The starting design is a 121-residue nanobody, and its target is a bacterial KTSC domain-containing protein. Every structure and binding effect described here is computed, not measured.

Target sequence: MPYFDSTAIRRAEYEPSTRTLTIWFVGNGDPYDYPAVPSAVFDGLCRADSQGQFFNACIRDVYPGRRRVRPRRPGKRPHPRSPT

Starting nanobody: QVQLVESGGGVVQPGRSLRLSCAASGFTAKYSLIGWYRQAPGKQRELVASIITVIDVPNYADSVKGRFTISRDNSKNTMYLQMNSLKPEDTAVYYCAKRQPVGGDDAKTYWGQGTQVTVSS

Folding the sequences together gives this model.
């Protein structure tokens, strides 16, 4: 059965010193960084028999994921600044 | 049919304790996040405490760490929030919630009706 909008995980990495979980999804070149993730959550993701279901239930919208911003090619406009 | 029913709210003085309960039924998913959220008047609903059920990992908002404890009794299908050293800023409606997969690449959060906690002199 095909995926329509995939949260299928191609790769996941975890940095214990910053407690940052990084996920590469299938069909997306840029990964997402999830801050303040306990190491046991990463271990659970790695051991899940459905990593996509684990992510959607336990990580998505629970930890504030941010798409990693790639370095900008010359001549392209930067992302808009948030006023604060 | 998924149902969540909270109880144990009330009016207490600062420094006192309350224990909230959440009775759950109709849940079948292997991977789920269960927990407590709260909403004060005019504010956004915020996470208080949660547990990832398959690995039993708790998570707490910074504002409640060391004061609140989430726990479960699987034999009763019930979740608890022990709230110690209550402060006026803990005043809110407290909701129990369960997030689980619902098919494809999606998940749904199911909410209880809420129980009022008021911390006042």
């Amino acid at each position: 059965m095909p995926y329509f909008d995939s949260t299928a995980i191609r790769r996941a990495e975890y940095e214990p010193s910053t407690r940052t979980l990084t996920i590469w999804f299938v069909g997306n070149g840029d990964p997402y960084d999830y801050p303040a993730v306990p190491s046991a959550v990463f271990d659970g993701l790695c051991r899940a028999d459905s990593q996509g279901q684990f992510f959607n239930a336990c990580i998505r919208d629970v930890y504030p994921g941010r798409r990693r911003v790639r370095p900008r090619r010359p001549g392209k406009r930067p992302h808009p600044r948030s006023p604060t | 049919q998924v149902q969540l029913v909270e109880s144990g709210g009330g009016v207490v003085q600062p420094g006192r304790s309350l224990r909230l309960s959440c009775a759950a039924s109709g849940f079948t998913a292997k991977y789920s996040l269960i927990g407590w959220y709260r909403q004060a008047p005019g504010k956004q609903r915020e996470l208080v405490a949660s547990i990832i059920t398959v690995i039993d990992v708790p998570n707490y908002a910074d504002s409640v760490k060391g004061r609140f404890t989430i726990s479960r009794d699987n034999s009763k299908n019930t979740m608890y929030l022990q709230m110690n050293s209550l402060k006026p800023e803990d005043t809110a409606v407290y909701y129990c919630a369960k997030r689980q997969p619902v098919g494809g690449d999606d998940a749904k959060t199911y909410w209880g009706q809420g129980t009022q906690v008021t911390v006042s002199s």

All three of the nanobody's binding loops, or CDRs, gather around a target helix running from Gly52 to Cys58. (Residues are numbered sequentially along each chain, not by an antibody scheme.) In CDR1, Lys30 forms a salt bridge with target Asp49. Binder Tyr31 hydrogen-bonds to that aspartate's backbone while lying against target Ala48, Gln53 and Phe54, and binder Leu33 meets target Cys58 and Val62.

CDR2 supplies hydrophobic side chains: Ile52 nestles among the target's Val41, Phe54 and Cys58, with binder Val54, Ile55 and Val57 around the same patch. CDR3 is more polar. Its Arg99 pairs with target Asp61, close to the like charge of target Arg60, and its Asp105 hydrogen-bonds to target Ser6, Thr7, Asn56 and Arg60.

Round 1 tries S32W in CDR1, and the mutant is expected to bind less avidly than the starting design. The small serine only grazes target Ala57 and Cys58. With tryptophan there, the nanobody can no longer be placed on the target with confidence. The site may lack room for a double ring, and serine stays.

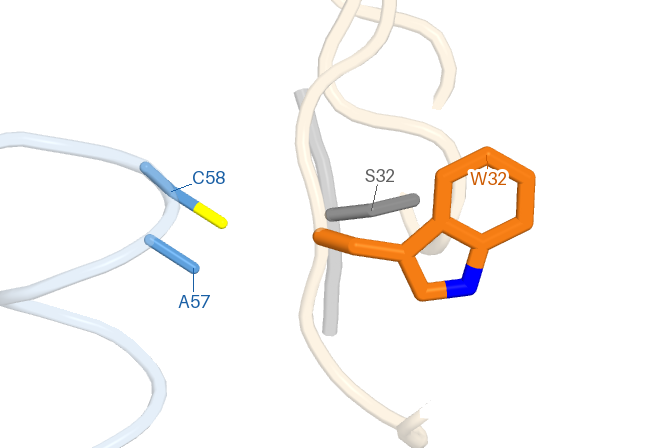
S32W beside target Ala57 and Cys58, with the old side chain in gray, the new one in orange and target residues in blue. Dashes in these pictures mark polar contacts in a single prediction; the text counts only contacts that most of the models share.

Round 2 makes Q100W in CDR3, probably a neutral change for predicted binding. Glutamine just brushes target Ala57, and tryptophan does no more. A large hydrophobic side chain generally pays off when it has a surface to bury itself against, and this one seems to find little. The substitution is not kept.

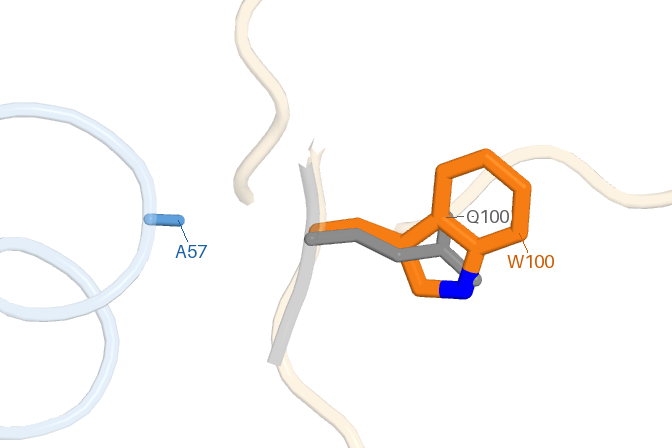
Q100W, shown with target Ala57.

Round 3 brings P101V, which the model says strengthens the interface. Proline rests against target Gln53 and Ala57, whereas valine keeps only Gln53. Further along CDR3, Gly104 gains a backbone hydrogen bond to target Gln53, while binder Asp105 gives up its packing against target Ser6 and its backbone bond to target Arg60. Proline's ring restricts the backbone, so removing it may let the loop settle more comfortably on the helix. P101V is carried forward.

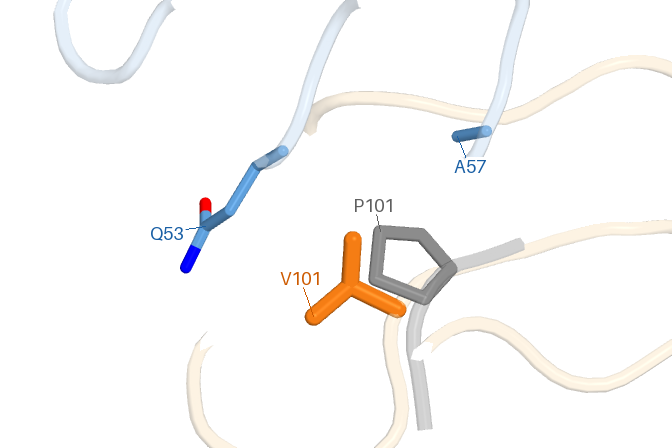
P101V, shown with target Gln53 and Ala57.

After Y31I + I52V + R99Y in round 4, the binder is predicted to hold on far more loosely than the best design so far. No reliable pose emerges, so only the old contacts can guide us. Isoleucine lacks the ring and hydroxyl of binder Tyr31, valine has less reach than Ile52 into the hydrophobic patch, and tyrosine cannot replace the salt bridge to target Asp61. Any of these could be responsible, and none is kept.

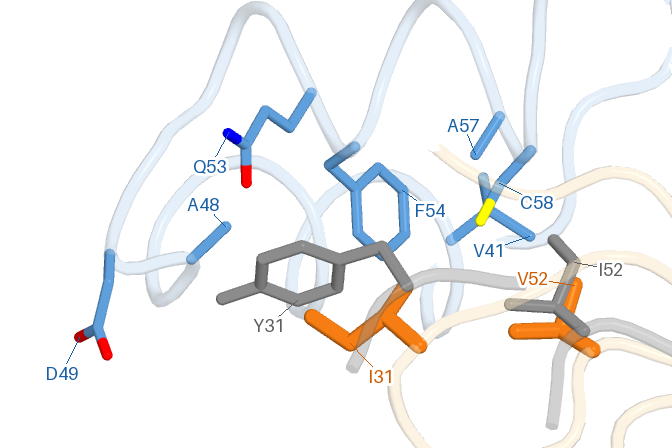
Y31I + I52V, with the variant laid onto the earlier design's pose, among target Val41, Ala48, Asp49, Gln53, Phe54, Ala57 and Cys58.

With S50E in round 5, computed binding comes out far weaker. This CDR2 serine lightly touches target Val62, and glutamate finds no lasting partner. Elsewhere, binder Arg99 gains a hydrogen bond to the backbone of target Ala57 but loses its salt bridge. Binder Leu33 also loses its packing with target Cys58, and binder Gly104 its bond to target Gln53. A longer, charged side chain near a hydrophobic surface plausibly unsettles the surrounding fit, and serine remains.

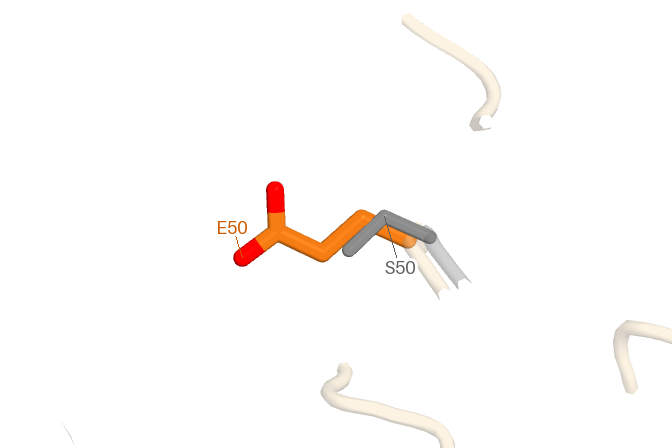
S50E, with the old binder laid onto the new pose and no target residue close enough to draw.

With I52H in round 6, the modelled binder appears to bind much less tightly. Isoleucine sits against target Val41, Phe54 and Cys58, while the histidine variant has no trustworthy placement. This single substitution suggests that a flat, polar ring is a poor match for that greasy patch. Ile52 stays.

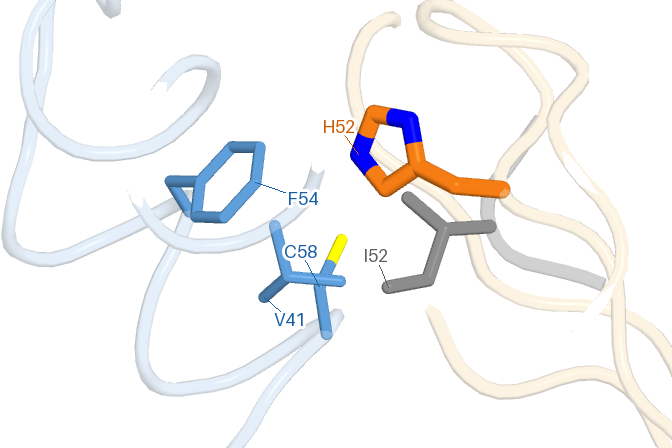
I52H, shown with target Val41, Phe54 and Cys58.

The S32F mutant of round 7 should, by prediction, bind far less avidly than the best design so far. Phenylalanine skims target Ala57 and Cys58 just as serine does, and binder Asp105 regains its packing with target Ser6, so the contacts do not explain the drop. Together with S32W, the result suggests that this position tolerates aromatic bulk poorly. Serine is retained.

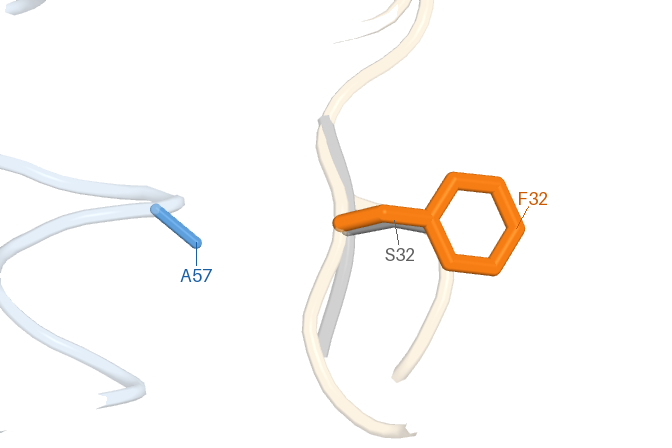
S32F, shown with target Ala57.

Round 8 combines Y31L + I52M + V101W, probably a much worse binder according to the model. The original residues together cover target Val41, Ala48, Gln53, Phe54 and Cys58, but the variant's position is too uncertain to assign contacts. All the replacements are hydrophobic, which hints that shape matters as well as greasiness, though their effects cannot be separated. The set is dropped.

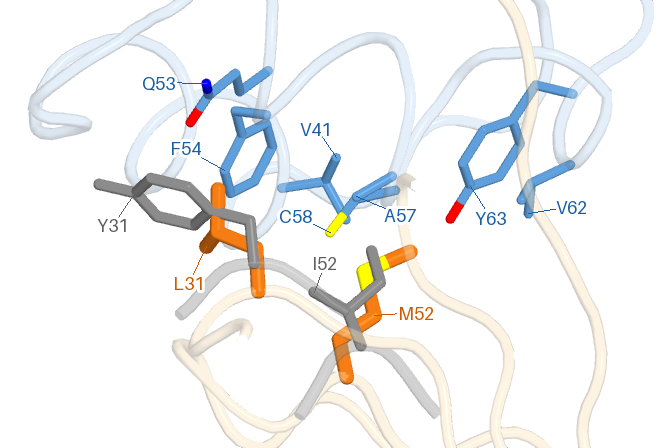
Y31L + I52M among target Val41, Gln53, Phe54, Ala57, Cys58, Val62 and Tyr63.

Round 9 makes K30E + Y31N + I55V + D106L, and the model says this greatly weakens the interface. Reversing the charge at binder position 30 removes the salt bridge to target Asp49. Asparagine keeps only target Phe54 from the tyrosine's partners. Binder Val55 no longer presses against target Val41, merely grazing Ala40 and Gly44, and binder Leu106 trades the aspartate's contact with target Phe4 for a faint touch on Asn56. The binder's Arg99 salt bridge disappears too. With losses so widespread, no single substitution takes the blame, and all are discarded.

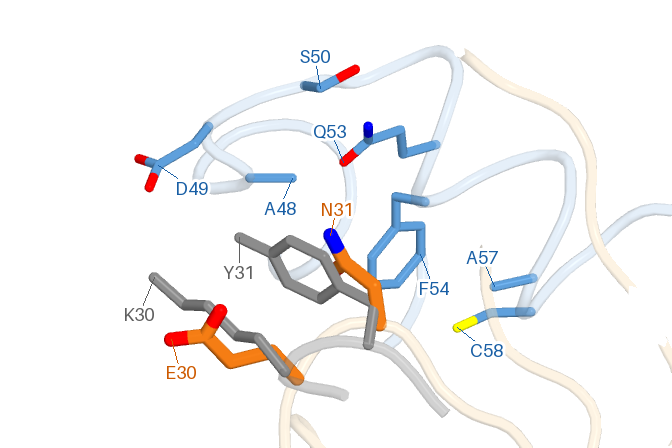
K30E + Y31N among target Ala48, Asp49, Ser50, Gln53, Phe54, Ala57 and Cys58.

After Y31F + S32Y + I52F + V57Y in round 10, the prediction is for far looser binding. Binder Tyr31 loses its hydroxyl, a likely source of the hydrogen bond to target Asp49. Rings also replace the well-packed Ile52 and the lightly engaged Ser32 and Val57. Crowding is a reasonable guess, but there is no dependable pose to confirm it. The best design so far is unchanged.

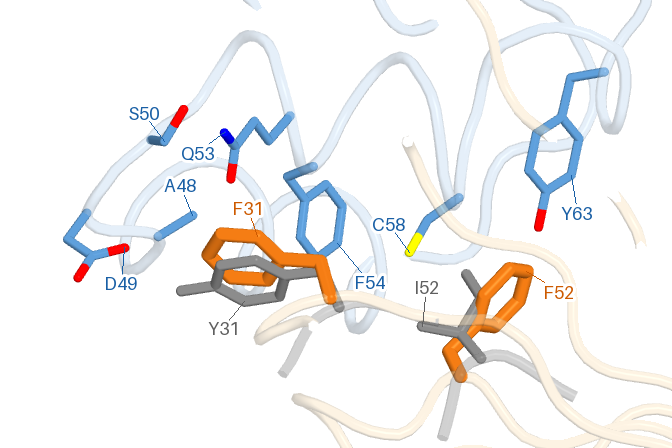
Y31F + I52F among target Ala48, Asp49, Ser50, Gln53, Phe54, Cys58 and Tyr63.

With L33I in round 11, predicted binding comes out weaker. Both side chains lie against target Cys58 and Val62, so the contacts offer no explanation. Isoleucine branches closer to the backbone and may fit less easily here. It is not adopted.

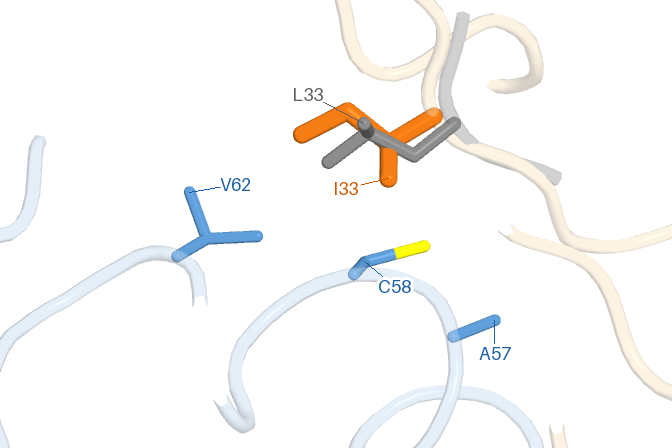
L33I, shown with target Ala57, Cys58 and Val62.

With L33A + V54I + V57A + R99K in round 12, the binder appears in the model to bind less tightly. Binder Ala33 gives up leucine's packing and only brushes target Ala57 and Cys58. Binder Ile54 meets target Phe54 as valine does, while alanine at binder position 57 reduces light contact with target Pro38, Ala40 and Val41 to Val41 alone. Binder Lys99 keeps the salt bridge and adds a hydrogen bond to the backbone of target Arg60, and binder Ile55 picks up target Ala40. The trimmed hydrophobic surface may outweigh those gains, and the set is left behind.

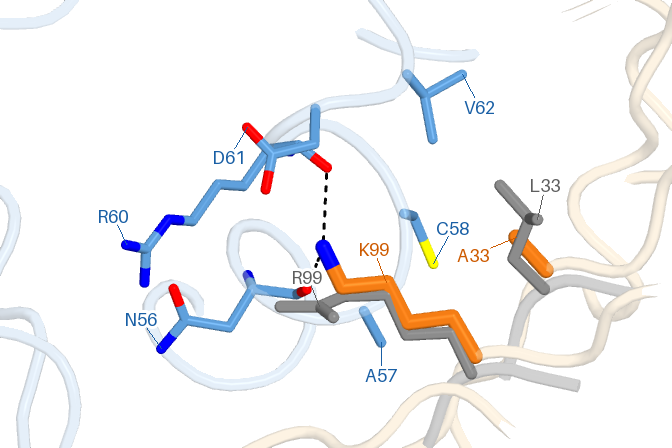
L33A + R99K, shown with target Asn56, Ala57, Cys58, Arg60, Asp61 and Val62.

Round 13's L33A + R99K + G103Y mutant is expected to bind more avidly than the best design so far. Binder Ala33 again makes only glancing contact. Lys99 hydrogen-bonds to the backbones of target Asn56 and Arg60, this time without the salt bridge, and sheds arginine's close like-charge approach to Arg60. Binder Tyr103, like the glycine before it, has no stable target contact, though binder Tyr31 gains a hydrogen bond to target Asp49.

Since L33A + R99K also appears in round 12, the difference lies in adding G103Y, omitting V54I + V57A, or both. Replacing a flexible glycine might steady CDR3 without touching the target. All three substitutions are carried forward.

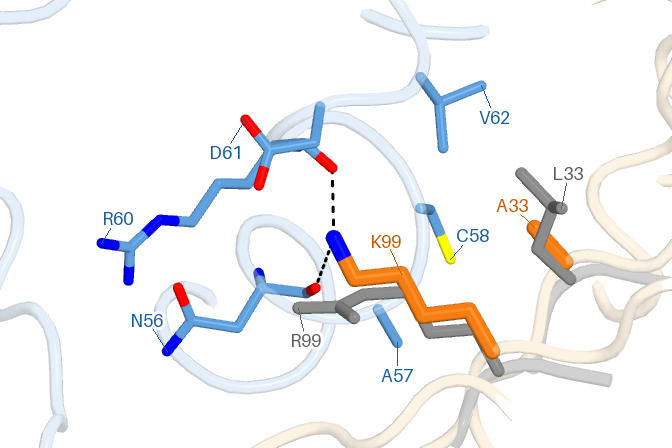
L33A + R99K beside target Asn56, Ala57, Cys58, Arg60, Asp61 and Val62.

Round 14 introduces T53E + V54I + K99R + D105L, probably a better binder by the model's account. Binder Leu105 preserves the aspartate's packing against target Gly52 and its backbone bond to Asn56, and adds packing against Gln53. A backbone bond can survive a change of side chain, leaving leucine free to cover more of the helix. The restored Arg99 recovers the salt bridge to target Asp61. Binder position 53 has no steady contact before or after, and Ile54 only grazes target Phe54, where valine sat snugly. The CDR3 substitutions look the likeliest contributors, although neither is tested alone. All four are kept.

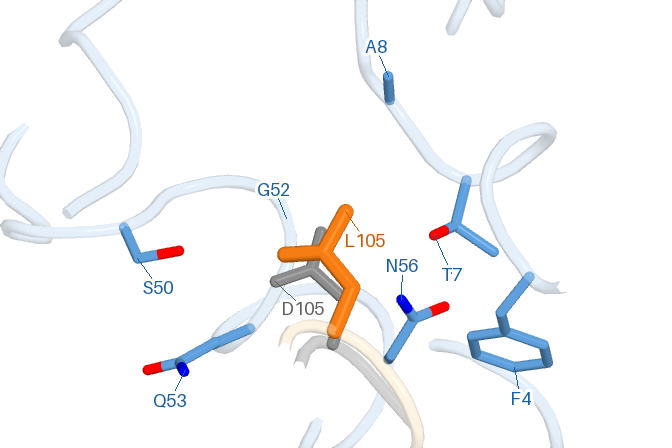
D105L among target Phe4, Thr7, Ala8, Ser50, Gly52, Gln53 and Asn56.

Round 15 tries V57A + R99K + V101P + L105D, which the model says weakens the interface. Binder Val57 by now rests against target Pro38 and Val41, and alanine scarcely reaches Val41. Binder Asp105 loses leucine's contact with target Gln53, and neighboring Asp106 ends up near the like charge of target Asp5. Lysine keeps the salt bridge and proline regains target Ala57, so lost packing and charge repulsion are plausible causes, perhaps along with a stiffer loop. None of these is retained.

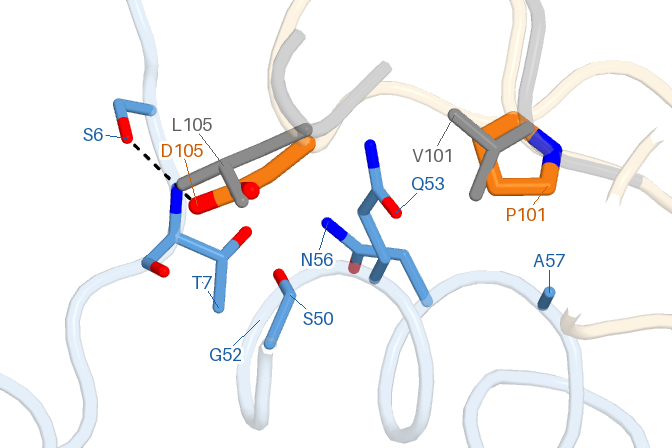
V101P + L105D among target Ser6, Thr7, Ser50, Gly52, Gln53, Asn56 and Ala57.

After K30D + S32F + Y103P + L105I in round 16, the binder is predicted to bind far more loosely, and its placement becomes uncertain. Aspartate puts a negative charge where lysine pairs with target Asp49, while proline and isoleucine may reshape the loop lying along target Gly52 and Gln53. S32F, very costly alone in round 7, could account for much of the loss. The set is rejected.

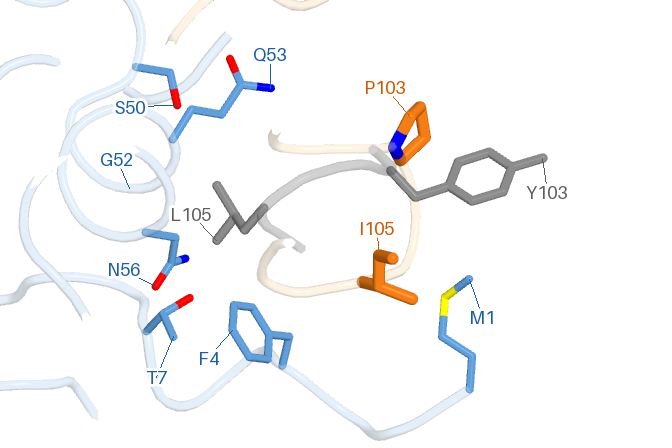
Y103P + L105I, with the variant laid onto the earlier design's pose, among target Met1, Phe4, Thr7, Ser50, Gly52, Gln53 and Asn56.

The best design overall comes from round 14 and differs from the start by L33A + T53E + V54I + P101V + G103Y + D105L. It is predicted to bind far better than the starting nanobody, with a confidently modelled interface that also brings binder Asn59 against target Tyr63.

Final nanobody: QVQLVESGGGVVQPGRSLRLSCAASGFTAKYSAIGWYRQAPGKQRELVASIIEIIDVPNYADSVKGRFTISRDNSKNTMYLQMNSLKPEDTAVYYCAKRQVVYGLDAKTYWGQGTQVTVSS

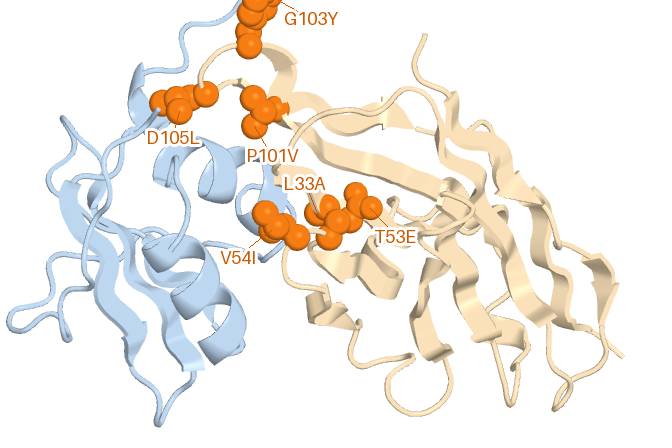
The whole final complex, with the target in pale blue, the binder in pale orange and side chains that differ from the start as orange spheres.

For this target, the predictions favor a binder with a positive charge at position 30 facing target Asp49, and a tyrosine at 31 that both packs and hydrogen-bonds. They favor aliphatic side chains in CDR2, with Ile52, Ile55 and Val57 covering the target's Pro38, Val41, Phe54 and Cys58. In CDR3, they favor a long positive side chain at 99 near target Asp61, valine over proline at 101, and backbone hydrogen bonds from 104 and 105 to the target helix. Leucine at 105, alanine at 33 and tyrosine at 103 belong to improved combinations, but only P101V shows a predicted gain on its own.

The predictions argue against aromatic bulk at binder position 32, isoleucine at 33, glutamate at 50 and histidine at 52. Combinations that make Lys30 acidic, replace Tyr31 or shorten Val57 also lose predicted binding, so those residues are best left in place.